# Mutating a nanobody against CcmA

The starting design is a 112-residue nanobody modelled against CcmA, a cell shape protein from Betaproteobacteria. Every structure and binding outcome here is computed, and none has been measured. Numbering runs sequentially along each chain, not by an antibody scheme.

Target: MPAERLDAINSRIAEDAVFDGSLSTTEPDLGLRIDGTLHGPVYLGMGGTIHIGPKGVVLDTVIEADHILIEGQVRGTVLARQTLELTGTASLLGDVVYGTLLDVHAGAKLRGRIEYRPLVDEPEGA

Starting design: EVQLVESGGGLVQAGGSLRLSCVASGITLRGNILAWYRQPPGNERDWVATIYETITYYADSVKGRFTVSRDNAKNTLYLQMNSLEPEDTATYYCWDAKHNIWGQGTLVTVSS

A model of the two together, with the target as the first chain:
């Protein structure tokens, strides 16, 4: 995940917080950093980024954005319309959809279904 | 000291309206994910509405009747509640996700 994309994230759910509400928006280029617990659905529009920090936990819900970086724990459905990255600390139980890039680091734990769903007929090109 | 303070609750008849306020001190609300929650008597605390930047999102039970807004100059979050029903009776809390801070709550009682 490019550092500049992560640096552009301007909203955060605090490490000890639990958000069990919902957020859905078509506004472009928004970011959300989750350091606490998310137990409700989140949809971000075009160019959106969701970053699950190392202590972040996503429970029994759906998260959807163009770019998703997971360092923490996810139980649920992950819809990364373009890129999905799991770092070595990541653990994911559930269904995954990615559109252009799936990057799973050594040490990451992934259990469930993975679907490649391209935005176009061909795989991601340069 | 960092705190959120709700006000504006009270007794109102069904069909009526109230506007709740949540004033922040010690932190700035601009840019944060903010939410209203409510706890009906004897029940769990339930999510009501979220605001992030200009974006608002609502629980199905209040959609079309409640409006969340923010006044950055006053560092205040609002909840406009219209067409109130007895089922809206609850203690209402504001919440700031960035700092994980809750207000003390303000009681809304809706009578038939």

The binder sits on strands and loops near the target's N-terminus. Its CDR1 meets target S11, while CDR2 spreads over target S22 through E27 and reaches L30. CDR3 follows target I13 through F19. The framework joins in, with Y37 hydrogen bonding to target D20 and W47 resting on target G21 and S22. This design is the first running best.

## T54R, Y57T and A97D

Carrying T54R, Y57T and A97D, the binder is predicted to be severely impaired in binding, and has no reliable placement. T54 only grazes target E27, but Y57 covers target S22, L23 and S24. A97 nestles against target I13 and forms a backbone hydrogen bond with target A14. A charge beside I13 could be costly, though the three mutations cannot be separated.

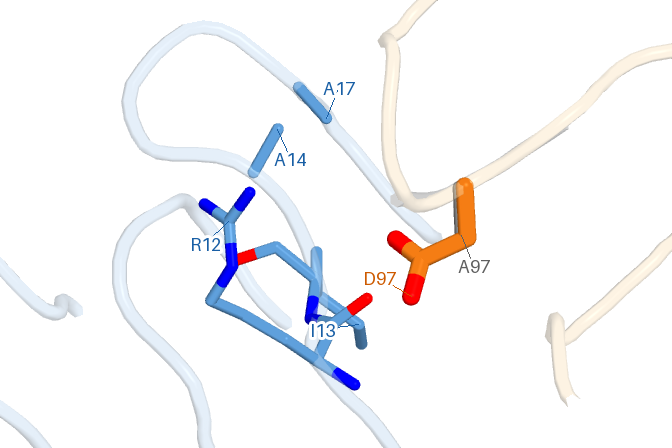
A97D, laid onto the earlier pose near target R12, I13, A14 and A17, with the old side chain gray, the new one orange and the target blue. These views use one predicted model apiece and draw its polar contacts as dashes; some don't hold up in repeat predictions, and the text doesn't count them.

## G31S

Given G31S, predicted binding drops. The binder's G31 makes a backbone hydrogen bond to target S11, whereas serine only brushes target N10 and S11. Glycine may allow a CDR1 shape that serine disfavors.

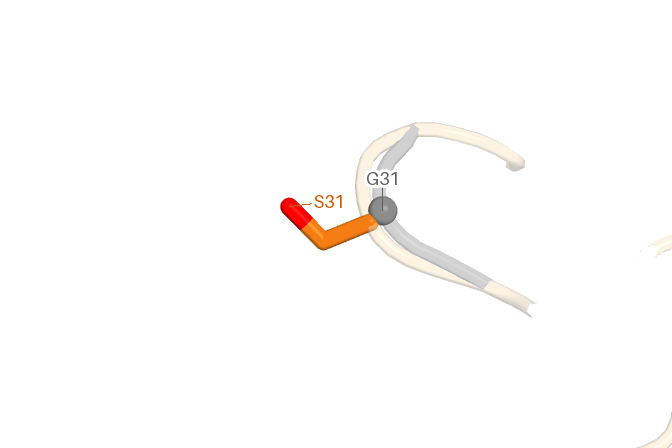
G31S, with no target residue near enough to draw.

## Y52P, T54S and I55S

The combination of Y52P, T54S and I55S greatly weakens the modelled interaction, leaving no dependable pose. Y52 lies against target S11, L23 and L30 and hydrogen bonds to target S11 and the backbone of target G31. I55 covers target T25 and E27, while T54 hardly participates. The replacements strip away much of this surface, and proline may also distort CDR2.

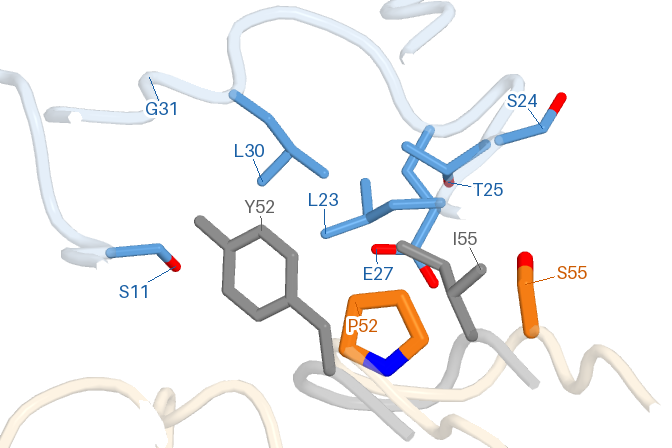
Y52P and I55S near target S11, L23, T25, E27, L30 and G31.

## Y57I

With Y57I, the binder is about unchanged in predicted binding. Isoleucine keeps target S22 and L23 but no longer reaches S24. Binder W47 and T50 also lose their contacts with target S22. An aliphatic side chain appears adequate here, but the starting design remains the running best.

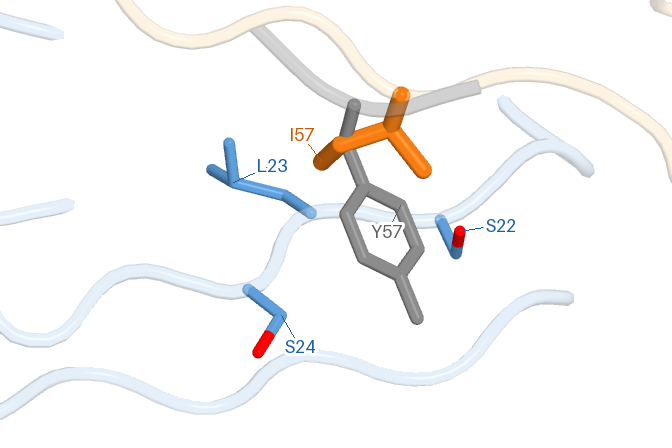
Y57I beside target S22, L23 and S24.

## T50I, Y57I and H99Y

Predicted binding rises with T50I, Y57I and H99Y, and this variant becomes the running best. Position 50 trades a hydrogen bond to the backbone of target S22 for nonpolar contact with target F19. I57 touches only target L23, and Y99, like the histidine before it, just skims target A14.

Elsewhere, binder Y52 reaches target L44, and binder E53 meets target L30 and hydrogen bonds to target S11. Binder G31 and Y52 lose their bonds to S11, and W95 leaves target V18. Since Y57I alone is neutral, the gain probably involves T50I or H99Y, but neither is isolated.

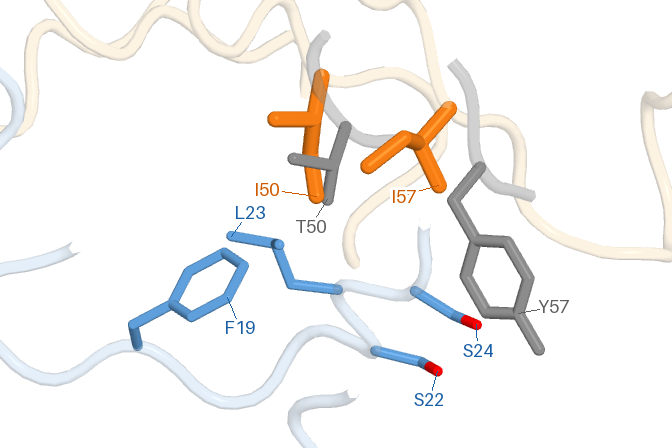
Y57I and T50I beside target F19, S22, L23 and S24.

## I50S, I55H and N100L

Together, I50S, I55H and N100L are expected to weaken the interaction drastically, and the placement becomes uncertain. In the running best, I50 meets target F19 and I55 meets target E27. N100 lies against target D16 and A17, hydrogen bonding to both the backbone and side chain of D16. Serine offers less nonpolar surface and leucine lacks the amide, so several explanations are possible.

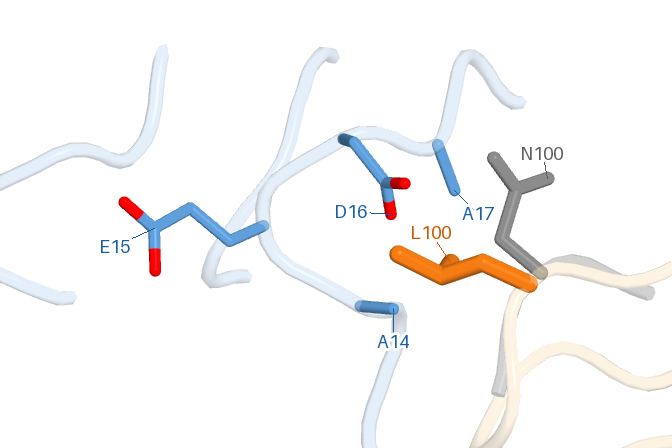
N100L, laid onto the earlier pose near target A14, E15, D16 and A17.

## Y52G, I57L and K98T

Carrying Y52G, I57L and K98T, the binder is impaired in predicted binding and adopts a different pose. Y52 had filled a patch including target L23, L30, L32 and L44, whereas glycine scarcely meets target D95. Position 57 moves from target L23 to target D60, T61 and G76. Position 98 exchanges faint contact with target R12 and A14 for faint contact with target V97 and R117. Losing the ring plausibly releases the original site, though that is not tested alone.

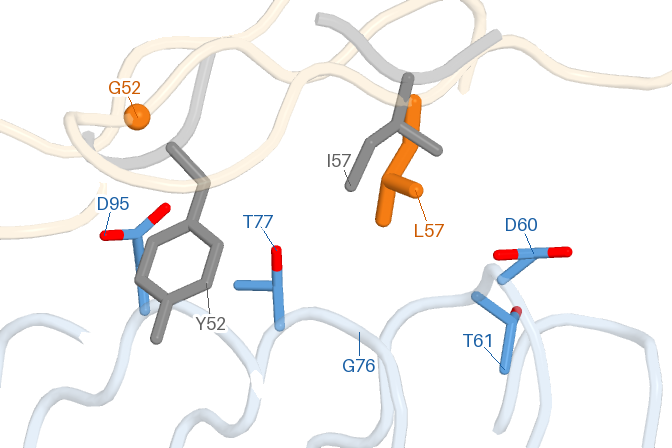
Y52G and I57L, with the old binder laid onto the new pose, near target D60, T61, G76, T77 and D95.

## Y99I

Given Y99I, computed binding drops steeply, and no trustworthy pose remains. Y99 only skims target A14, so the contacts do not explain this. Histidine and tyrosine both support a pose, suggesting that CDR3 may prefer a ring here to a beta-branched side chain.

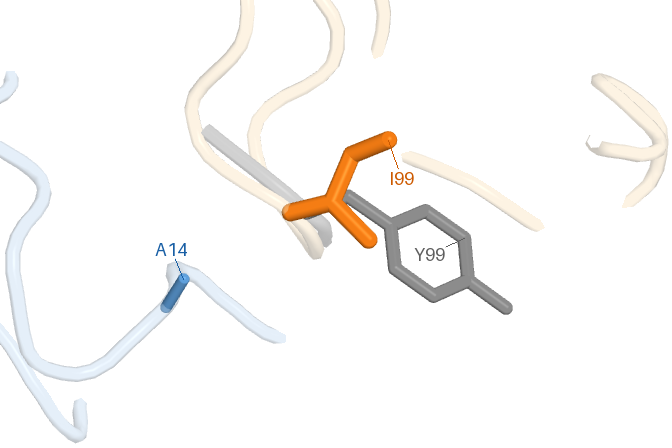
Y99I, laid onto the earlier pose beside target A14.

## I50T, I57F and K98R

The set of I50T, I57F and K98R sharply weakens the predicted interaction, and the binder finds no convincing position. I50 had met target F19, I57 had met target L23, and K98 had been marginal beside target R12 and A14. Threonine at 50 and a ring at 57 both occur in the starting design, so the size of the loss is not readily explained.

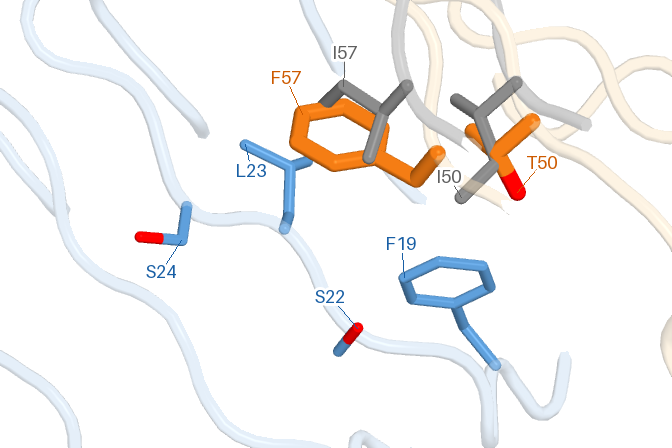
I57F and I50T near target F19, S22, L23 and S24.

## N100D

With N100D, the binder is predicted to bind less well, in a different pose. Position 100 leaves target D16 and A17 and ends up against target S24. Aspartate has asparagine's shape but lacks its side-chain hydrogen bond donor, and its charge probably repels D16.

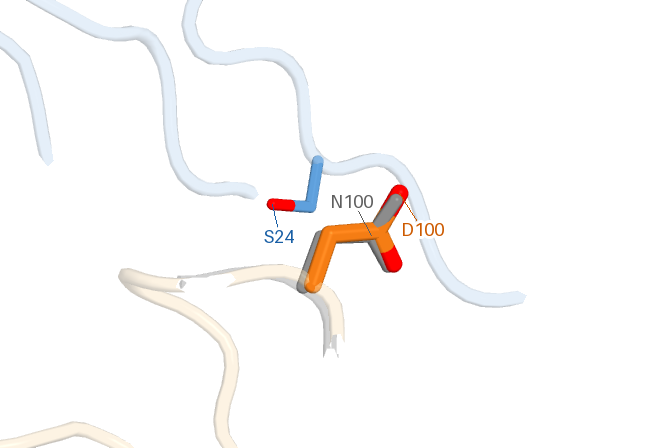
N100D beside target S24, with the old binder laid onto the new pose.

## N100L

Modelled binding drops heavily with N100L alone, and no pose is well supported. Leucine is similar in size to asparagine, but its side chain cannot hydrogen bond to target D16. Read alongside N100D, this suggests a need for a neutral polar donor. This mutation could also account for the earlier triple that contained it.

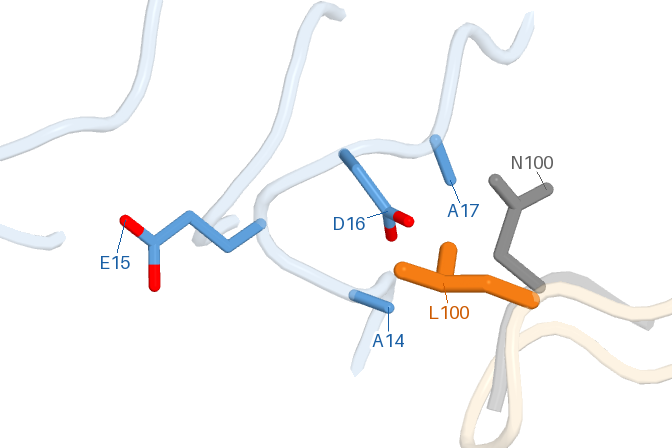
N100L, laid onto the earlier pose beside target A14, E15, D16 and A17.

## I50F, Y52F and E53V

Combined, I50F, Y52F and E53V greatly weaken the expected interaction, leaving the placement unresolved. Y52F removes the hydroxyl that likely bonds to the backbone of target G31. E53V removes the carboxylate near target S11, and I50F adds bulk where isoleucine meets target F19. Lost hydrogen bonds or crowding could each be responsible.

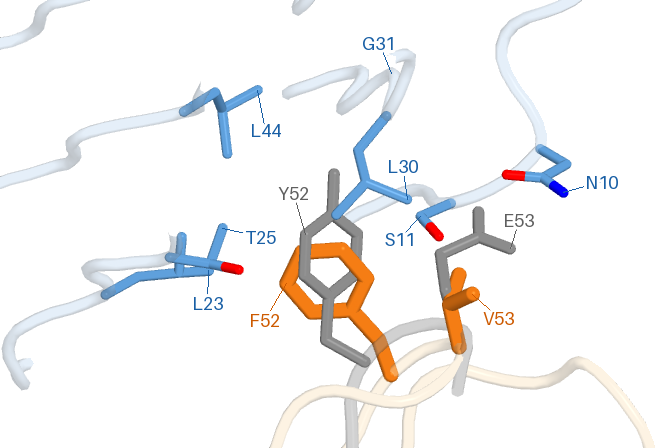
Y52F and E53V near target N10, S11, L23, T25, L30, G31 and L44.

## G31E, I55F and N100M

Carrying G31E, I55F and N100M, the binder is badly impaired in predicted binding and lacks a credible pose. Binder G31 only brushes target N10 and S11, and I55 rests against target E27. Both replacements add bulk. Methionine, like leucine, cannot replace the bonds from N100 to target D16, which fits the earlier results without singling out a cause.

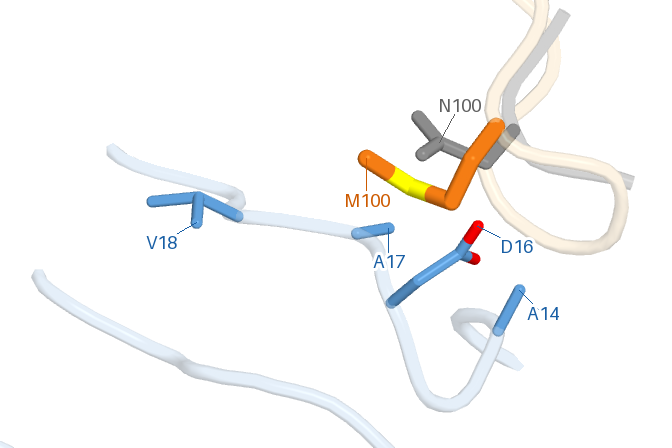
N100M, laid onto the earlier pose near target A14, D16, A17 and V18.

## K98R

Given K98R alone, predicted binding rises, and this variant becomes the running best. Lysine hardly reaches target R12 and A14. Arginine hydrogen bonds to the backbone of target N10, and its own backbone bonds to target R12. Binder I50 also gains target G21, and Y52 gains target T25.

The charge is unchanged, so the benefit probably comes from arginine's reach and its hydrogen bonding guanidinium group. The earlier loss with K98R therefore seems to depend on I50T, I57F or both.

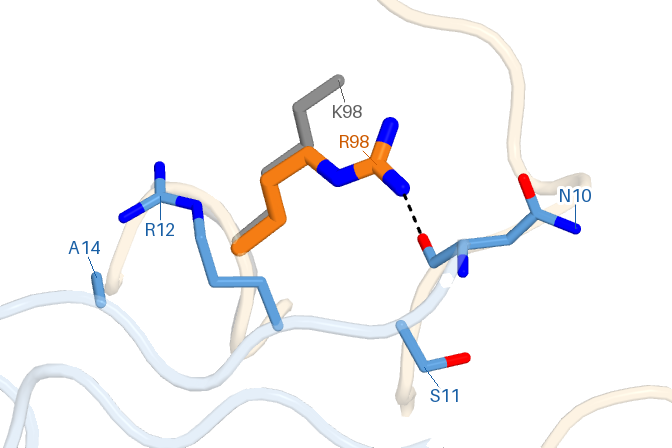
K98R beside target N10, S11, R12 and A14.

## W95L

The thing to know about W95L is that it weakens the predicted interaction and changes the pose. Tryptophan lies against target F19, whereas leucine only grazes target S22 and P41. Being nonpolar is apparently not enough, and the broad aromatic face may be what holds F19.

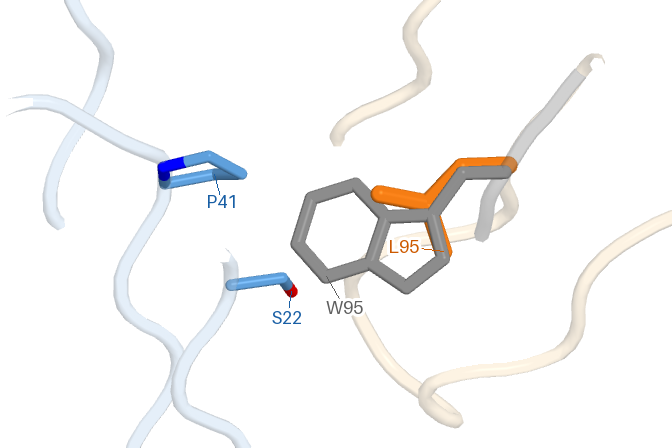
W95L near target S22 and P41, with the old binder laid onto the new pose.

## G31E, W95V and A97S

With G31E, W95V and A97S, the binder is severely impaired in computed binding and cannot be placed reliably. Valine removes the ring beside target F19, serine puts a hydroxyl where alanine meets target I13, and glutamate replaces a glycine at the edge of the interface. Each could contribute.

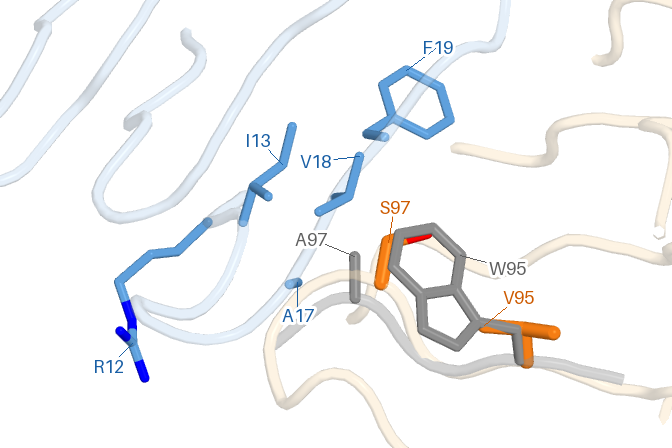
A97S and W95V, laid onto the earlier pose near target R12, I13, A17, V18 and F19.

## The final design

The best design overall carries T50I, Y57I, K98R and H99Y. It is predicted to bind far better than the start, with moderate confidence in the modelled interface.

Final design: EVQLVESGGGLVQAGGSLRLSCVASGITLRGNILAWYRQPPGNERDWVAIIYETITIYADSVKGRFTVSRDNAKNTLYLQMNSLEPEDTATYYCWDARYNIWGQGTLVTVSS

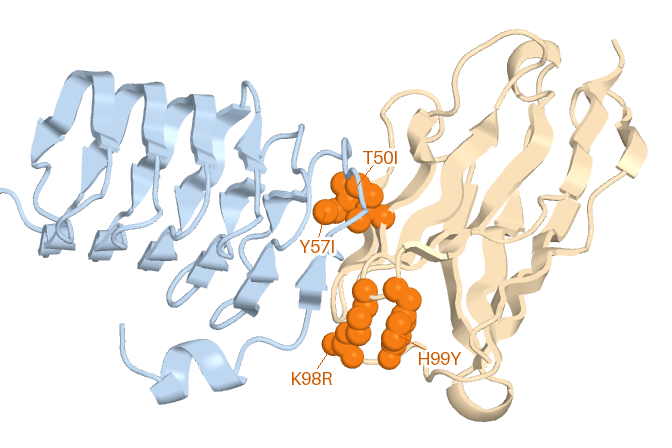
The final complex, with the target pale blue, the binder pale orange and the side chains that differ from the start as orange spheres.

## What this target wants

The predictions favor nonpolar cover for target F19, supplied by binder W95 and I50. They also favor Y52 against target L23, L30 and L44, bonded to the backbone of target G31, with I55 and I57 alongside. The evidence for positions 50, 52 and 55 comes only from combined mutations.

Around this core, the models favor well-placed hydrogen bonds: binder R98 to the backbone at target N10 and R12, and N100 to the backbone of target D16. Binder E53 bonds to target S11, and the small A97 fits against target I13. Framework Y37 and W47 hold target D20 through S22, though neither is tested by mutation.

The single mutations argue against an acidic or nonpolar residue at binder position 100, a smaller aliphatic one at 95, isoleucine at 99 and serine at 31. The predictions favor keeping Y99 and G31 in the binder, even though both make little direct contact.